# An antibody Fv against adenosylmethionine decarboxylase

The starting design is an antibody Fv lying across a mostly helical face of adenosylmethionine decarboxylase from Pseudomonadota. All structures and binding outcomes here are computed, not measured.

Target sequence: MNGLHLIADLYGCRAASPVLIDCEHLETLCVEECRDAGLTPLGAYFYQFRDENGAPAGVTGTVVLAESHLAIHTWPETGDVTLDVYVCNFSRDNGDCARQVYARVIAALNPSERVEHEVTRGRLPVEA

Starting design: VH: EVQLVESGGGVVQPGRSLRLSCAASEFTFSDYSMHWVRQAPGKGLEWVALIRFTGYFQYYADSVKGRFTISRDNSKNTLYLQMNSLRAEDTAVYYCARLTTTTSSRYYYLDVWGQGTTVTVSS VL: EIVMTQSPAFMSATPGDKVNISCKASQDVLNFLNWYQQKPGEAAIFIIQEASKLAPGISPRFSGSGYGTDFTLTINNIESEDAAYYFCLQFLTHPSTFGGGTKVEIK

Structure prediction before any mutation:
């Protein structure tokens, strides 16, 4: 098993669309970009947080992919977003697809600062 | 045959508005992201705007942001560009173009272009 | 927006020459870069995909190289029909952005 896990903590996000606040917009962004990158969305669930007045506040969501997932959580009050994109048993091809989704979602969020990690998961065979 | 036909170009004064249309035929328009690209006289291509196939997201070049609005009507197979506060530097041939939509991002290119419509902004 | 910078803006070549056109990205675009050819009065066609993959039906005299921020289109044994504008396009992020173009003339 060999997986690629791309992880971002994003700060001061100034998206041009209401993707930090509205679950329908955030879901559409994430699903569009996964399909466009050649990953196969099997399902998605995006939960709409609301404040004490019932107004949309933040979103948490996931896109289930054939071999992995995208997960995202937003805090519109601070402009903070956590994003992760994971593909398992990756080839160079689907690893590059994951990197494209990751780059496109981050670009749409337009962060002022970010902290990123890339993790290779599982074990790779080592031949002598 | 797959076709894109632009219309709505003309001669206008600076500060005025103009609306371009692009009629699409012989393909499923709602499956494709659409672009406007312009070419000023004697210059290279300049990307102007993009609208995603769902219509939820639009992107603009910095030179036109805040002045131009891209939109689409999937029921009429038509792409639009509303151009407000026109400037002399907006003078160009405006093309609509279809982005290839595949399940692989590796084959991303503008595969069908219209013949263009000319916009001239002069006093 | 990712800025794509091409050089030179203009060149003149003699049939049989080897020509190199440079494209530089303002940030890492991995290999998500295509090359286009636009002949006068015609629509643009793509000739190189993913930095180095020759498009179907395009002469093998064309080749591309690069990764990340620096890319090169090479035309070997240039012919008179290769006179055109050449553009790079990044498609890592939206919006996809063109380079400013390189006009190639053949003497």
């Amino acid at each position: 098993m060999n997986g690629l896990h791309l992880i971002a903590d994003l700060y001061g996000c100034r998206a041009a669309s209401p993707v930090l606040i509205d679950c329908e917009h955030l879901e559409t962004l994430c699903v569009e970009e996964c399909r466009d990158a050649g990953l196969t969305p099997l399902g998605a669930y995006f939960y709409q947080f609301r404040d004490e007045n019932g107004a949309p506040a933040g979103v948490t969501g996931t896109v289930v992919l054939a071999e992995s997932h995208l997960a995202i959580h937003t805090w519109p009050e601070t402009g903070d977003v956590t994003l992760d994109v994971y593909v398992c048993n990756f080839s160079r091809d689907n690893g590059d697809c994951a990197r494209q989704v990751y780059a496109r979602v981050i670009a749409a969020l337009n962060p002022s600062e970010r902290v990123e990690h890339e993790v290779t998961r599982g074990r790779l065979p080592v031949e002598a | 045959e797959v076709q894109l036909v632009e219309s709505g170009g003309g001669v206008v004064q600076p500060g005025r508005s103009l609306r371009l249309s692009c009629a699409a035929s012989e393909f499923t328009f709602s499956d494709y992201s659409m672009h406007w690209v312009r070419q000023a006289p004697g210059k290279g291509l300049e990307w102007v705007a993009l609208i995603r196939f769902t219509g939820y997201f639009q992107y603009y070049a910095d030179s036109v942001k805040g002045r131009f609005t891209i939109s689409r009507d999937n029921s009429k197979n038509t792409l639009y560009l509303q151009m407000n506060s026109l400037r002399a530097e907006d003078t160009a041939v405006y093309y609509c173009a279809r982005l290839t939509t595949t399940t692989s991002s590796r084959y991303y290119y503008l595969d069908v272009w219209g013949q263009g419509t000319t916009v001239t902004v002069s006093s | 927006e990712i800025v794509m910078t091409q050089s030179p803006a203009f060149m003149s070549a003699t049939p049989g020459d080897k020509v190199n056109i440079s494209c530089k990205a303002s940030q890492d675009v991995l290999n998500f870069l295509n090359w286009y050819q636009q002949k006068p009065g015609e629509a643009a066609i793509f000739i190189i995909q993913e930095a180095s993959k020759l498009a179907p039906g395009i002469s093998p005299r064309f080749s591309g190289s690069g990764y990340g921020t620096d890319f090169t289109l090479t035309i070997n044994n240039i012919e008179s029909e290769d006179a055109a504008y050449y553009f790079c396009l990044q498609f890592l992020t939206h919006p996809s952005t063109f380079g400013g173009g390189t006009k190639v003339e053949i003497k």

Numbering is sequential along each chain. Binder residues are marked VH or VL, and unmarked residues belong to the target.

CDR-H2 follows the target helix running from E24 to D36. VH Y56 and VH F57 cover its early turns, while VH R52 forms salt bridges with E32 and D36. CDR-L1 and CDR-L3 rest on a second helix, from D96 to R104, and CDR-H3 reaches both helices. Each variant is built on and compared with the reference, the best design so far.

## The light-chain loops and CDR-H2

The variant with VL F32M and VL L92F is predicted to associate with the target far more readily than the starting design. VL M32 still lies against D96 and Q100, and VL F92 keeps the contacts with Q100 and A103 and the backbone hydrogen bond to R104. VL L30 gains contact with D96, while VH R106 loses its salt bridge to D93. A flexible methionine and a broader ring may fit this helix better, though their effects cannot be separated. Both are carried forward.

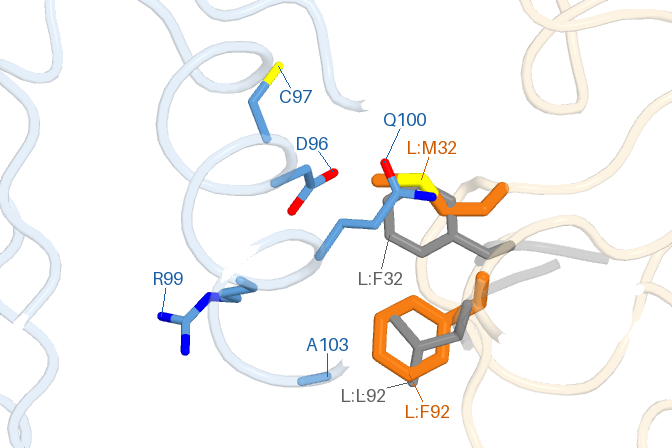
VL F32M and VL L92F near target D96, Q100 and A103, with old side chains gray, new ones orange and target residues blue. Only one of the repeated predictions is pictured each time, with dashes for its possible hydrogen bonds; only those that persist from model to model count as bonds in the text.

Introducing VH Y56D and VH F57L is expected to lower binding sharply. In the reference, the tyrosine hydrogen-bonds to E24 and the two rings cover H25, T28, L29, S17 and V19. The variant has no reliable placement on the target. Shrinking both side chains and putting an acid beside E24 are plausible causes. The reference stays.

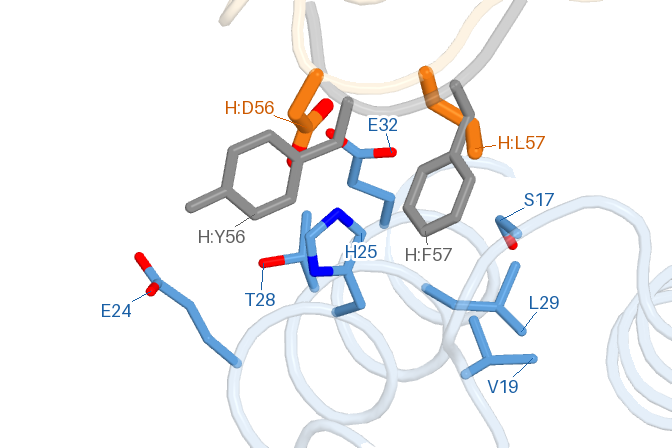
VH Y56D and VH F57L laid onto the reference pose, near target E24, H25, T28 and L29.

With VL N31S and VL T93L, the modelled complex is much tighter. VL position 31 only grazes D96 before and after. VL T93 just brushes R104, whereas leucine settles against both A103 and R104. This nonpolar contact with the alanine and, presumably, the arginine's hydrocarbon stem is the likelier source of the gain. The variant becomes the reference.

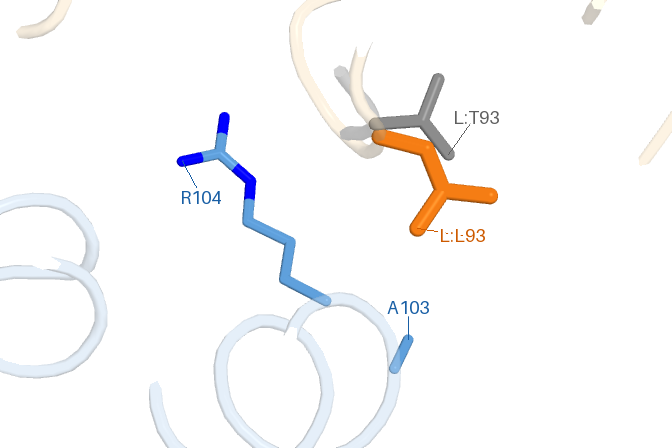
VL T93L beside target A103 and R104.

## The acidic patch around E32 and D36

Together, VH F53W, VH L99Q and VH Y107K seem to help predicted binding. Tryptophan lies on E32 and R35, as phenylalanine did. VH L99 and VH Y107 had no stable contacts, but the glutamine now hydrogen-bonds to D36 and the lysine to the A37 backbone. VH T102 also gains a bond to the D36 backbone. Hydrogen-bond donors probably suit the exposed oxygens at this helix end. All three mutations are kept.

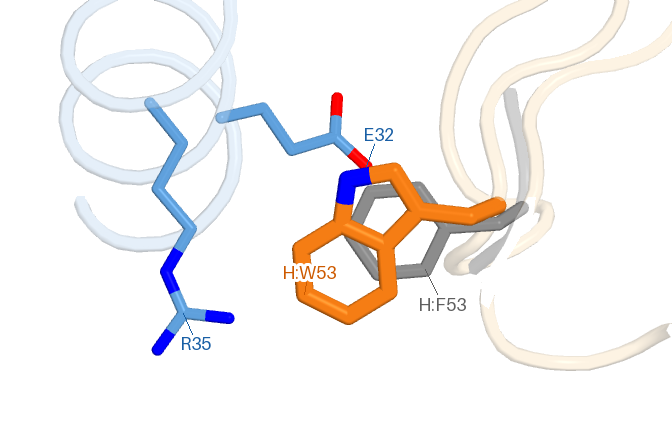
VH F53W beside target E32 and R35.

The variant with VH R52P and VL F92Y binds far worse in the prediction. VH R52 forms salt bridges with E32, E33 and D36 in the reference, while proline merely grazes P18. The Fv shifts, VL Y92 has no lasting target contact, and VH Q99 and VH T102 let go of D36. Losing the positive charge, perhaps along with a change in loop shape, could explain the shift. Neither mutation is kept.

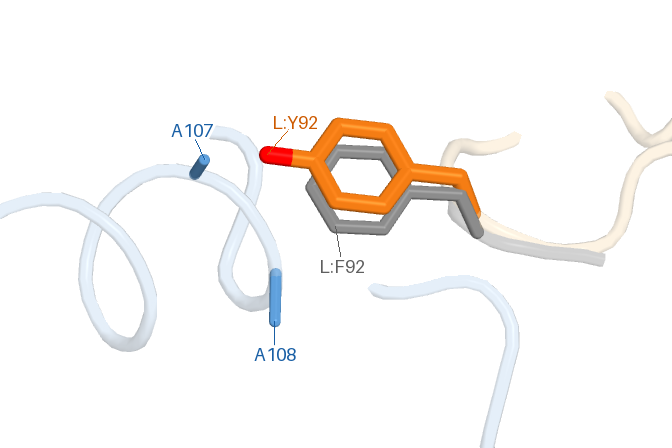
VL F92Y near target A107 and A108, with the old binder laid onto the new pose.

The variant carrying VH Q99K and VL F91Y is predicted to associate about as readily as the reference. Lysine turns the hydrogen bond to D36 into a salt bridge, but VH K107 loses its bond to A37, so the changes may offset each other. VL position 91 bonds to Q100 and R104 through its backbone, which tyrosine preserves. The reference stays.

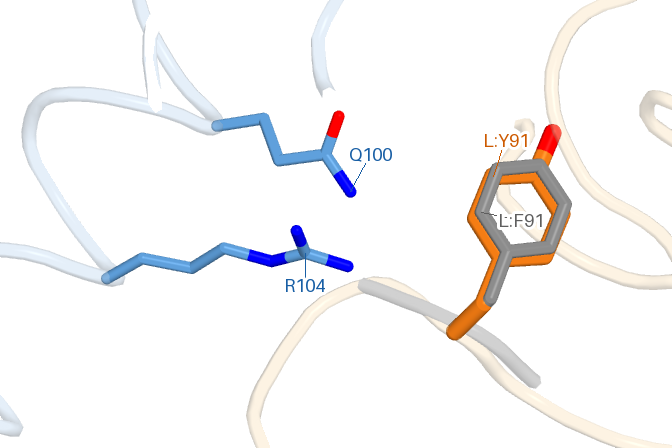
VL F91Y beside target Q100 and R104.

Introducing VH R52L, VH T100S and VL F91Y is expected to reduce binding greatly. No dependable pose emerges. VH T100 had no regular target contact, and VL F91Y was tolerated in the previous variant. Suspicion therefore falls on VH L52, which cannot pair with the acidic patch. The mutations are dropped.

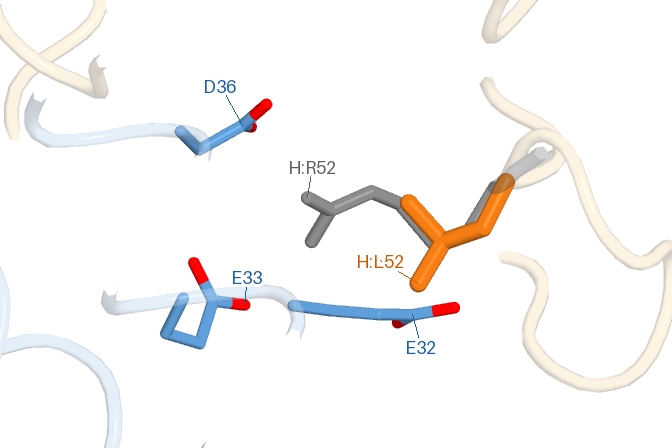
VH R52L laid onto the reference pose, near target E32, E33 and D36.

## CDR-L3 at R104 and CDR-H2 at T28

The complex bearing VH Y59I and VL L93F is likely much looser, going by the model. Isoleucine loses the faint contact of VH Y59 with L29 and E33. VL F93 keeps A103 but no longer lies against R104, and the bond from VH K107 to A37 disappears. A rigid ring may fit here less well than leucine. The reference is unchanged.

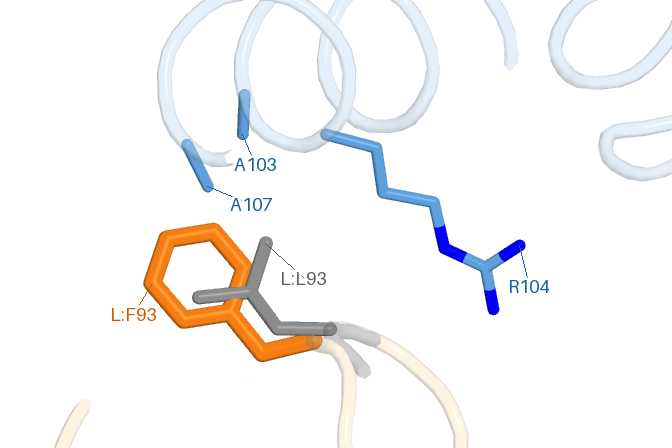
VL L93F near target A103, R104 and A107.

The pair VH Y56E and VL H94R seems to hurt predicted binding badly. Glutamate contacts and hydrogen-bonds to T28 but gives up the tyrosine's hold on E24 and H25. VL H94 bonded to E33 and R104. Arginine instead forms salt bridges with E33 and D36 and puts a positive charge beside R104. VH R52 loses its bridge to D36, so the new arginine may be competing with it. Both mutations are discarded.

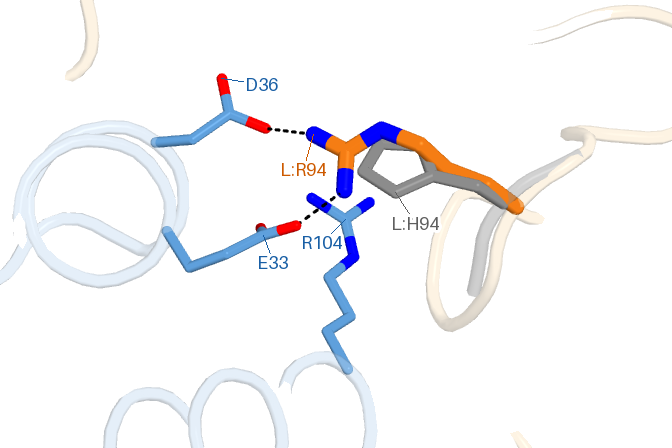
VL H94R among target E33, D36 and R104.

The variant with VH T54K, VH F57Q and the reversion VL M32F is predicted to bind worse. VH T54 sat against T28 and hydrogen-bonded to E32, whereas lysine only skims E24 and T28. VH Q57 bonds to the H25 backbone and keeps L29, but leaves S17, V19 and T28. VL F32 touches the same residues as methionine. CDR-H3 gains contact with G38 but loses its bonds to the D36 and A37 backbone, and the blame cannot be assigned to one mutation. The reference stays.

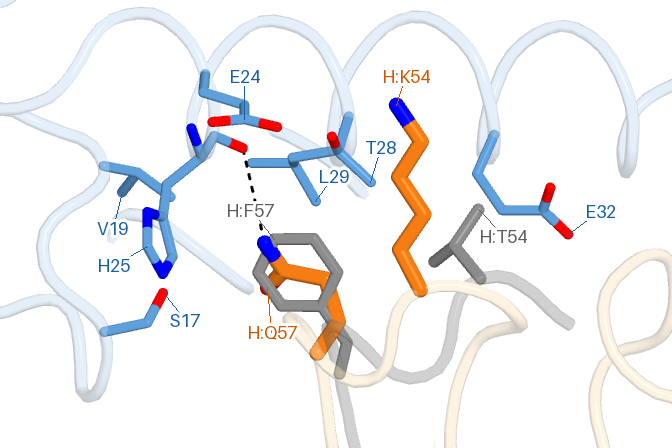
VH T54K and VH F57Q near target V19, H25, T28, L29 and E32.

With VH R52L and VH Y56F, the Fv is predicted to associate far less readily. It has no well-defined pose. Leucine removes the charge that paired with the acidic patch, and phenylalanine lacks the hydroxyl that can bond to E24. VH R52L appeared in an earlier variant with the same problem, so the hydroxyl's own value remains unclear. Neither is kept.

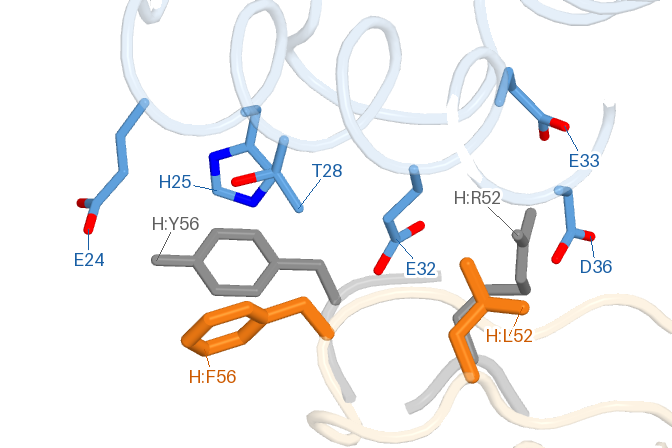
VH R52L and VH Y56F laid onto the reference pose, near target E24, E32, E33 and D36.

## The surfaces around L29 and A103

Introducing VH F57T and VL S31G is expected to leave binding about the same. Threonine trades the ring's contacts with S17, V19, T28 and L29 for a hydrogen bond to E32, and glycine gives up a marginal touch on D96. VH T54 loses its packing and VH Y56 its bond to E24. New bonds from VH Y59 to E33, VH S104 to G38 and VH Y108 to R104 may compensate. The reference stays.

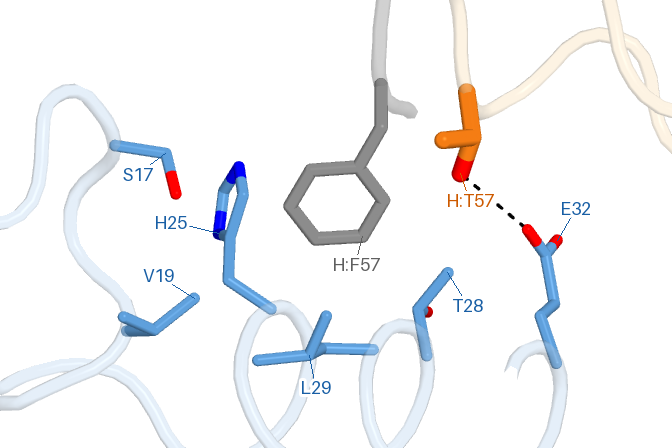
VH F57T near target V19, T28, L29 and E32.

The modelled complex with VH F57Y, VH T102N and VL F91L is looser. VH Y57 bonds to the H25 backbone and keeps T28 and L29 but leaves S17 and V19, while VH T54 loses its packing on T28 and E32. VH N102 retains the bond to the D36 backbone and adds one to that of R35, and VL L91 keeps its backbone bonds. The poorer fit of CDR-H2 is one possible cause. The mutations are dropped.

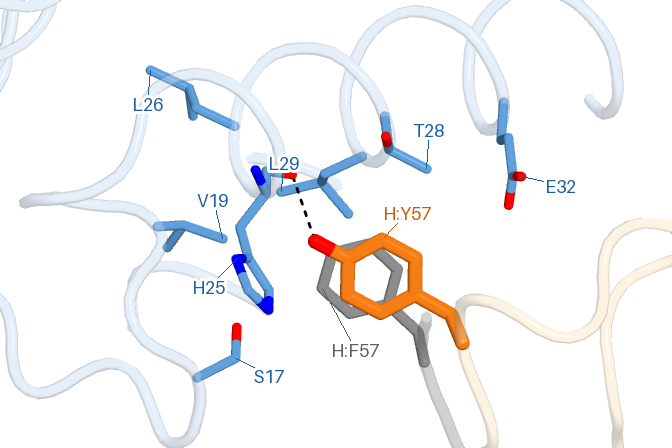
VH F57Y near target S17, V19, H25, T28 and L29.

The combination of VL F92Y and VL L93Y seems to hurt predicted binding. VL Y92 still rests on Q100 and A103 but loses its backbone bond to Q100. VL Y93, like phenylalanine before it, keeps A103 without R104, and VL H94 loses its bond to R104. The larger side chains may unsettle CDR-L3. The reference stays.

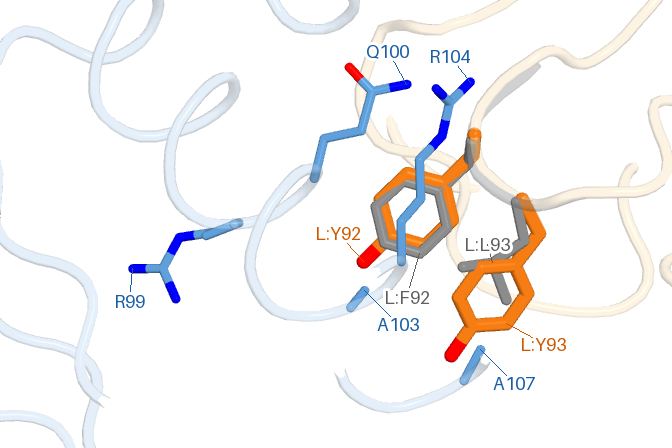
VL F92Y and VL L93Y beside target Q100, A103 and R104.

The variant with VH Y56R and VL L93D is predicted to bind far worse. Arginine still lies on H25 and T28, and bonds to T28 and the E24 backbone, but forms no salt bridge with E24. Aspartate loses leucine's nonpolar contacts and only brushes R104 and A107. Bonds from VH T102, VH K107 and VL H94 also go. Complementary charge apparently does not make up for the lost fit. Neither mutation is kept.

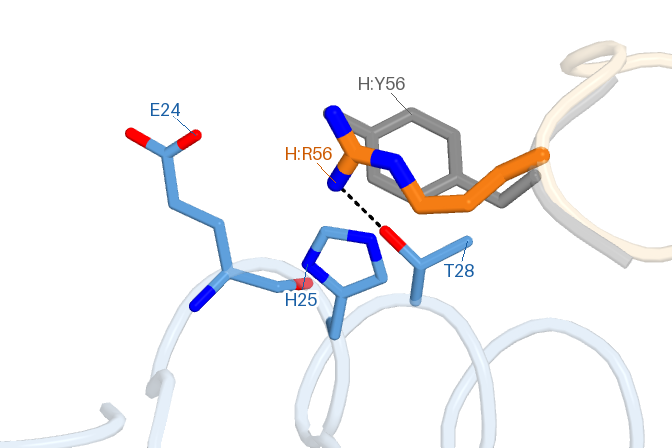
VH Y56R beside target E24, H25 and T28.

## What the target wants

The best design carries VH F53W, VH L99Q, VH Y107K, VL N31S, VL F32M, VL L92F and VL T93L. Its interface is modelled with confidence, and it is predicted to bind far better than the starting design.

Final design: VH: EVQLVESGGGVVQPGRSLRLSCAASEFTFSDYSMHWVRQAPGKGLEWVALIRWTGYFQYYADSVKGRFTISRDNSKNTLYLQMNSLRAEDTAVYYCARQTTTTSSRKYYLDVWGQGTTVTVSS VL: EIVMTQSPAFMSATPGDKVNISCKASQDVLSMLNWYQQKPGEAAIFIIQEASKLAPGISPRFSGSGYGTDFTLTINNIESEDAAYYFCLQFFLHPSTFGGGTKVEIK

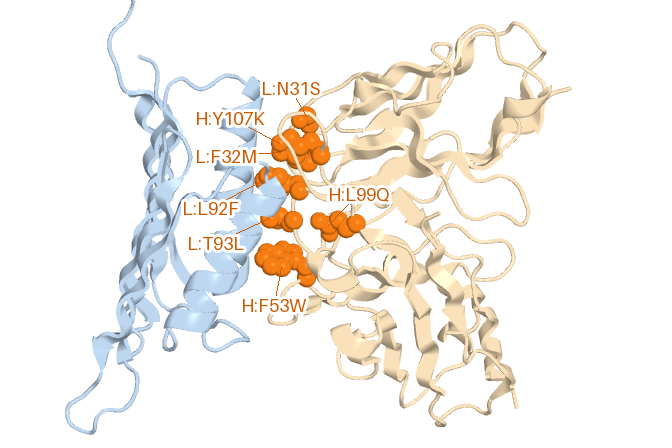
The whole final complex, with the target pale blue, the binder pale orange and side chains that differ from the start as orange spheres.

Mutations always came in groups, so preferences at single positions are inferences. On the acidic helix, the predictions favor arginine at VH 52 for E32, E33 and D36, and tyrosine at VH 56 for E24, H25 and T28. Every variant replacing either fares far worse. They also favor threonine at VH 54 and hydrogen-bond donors at VH 99, 102 and 107 around D36 and A37. VH 57 works with phenylalanine, though threonine can be accommodated.

On the second helix, the predictions favor nonpolar side chains: methionine at VL 32, phenylalanine at VL 92 and leucine at VL 93. VL 91 bonds through its backbone and tolerates tyrosine, while histidine at VL 94 links E33 and R104. They argue against aromatic or acidic residues at VL 93, arginine at VL 94, and trading a well-fitted side chain for a charge simply because an opposite charge lies nearby.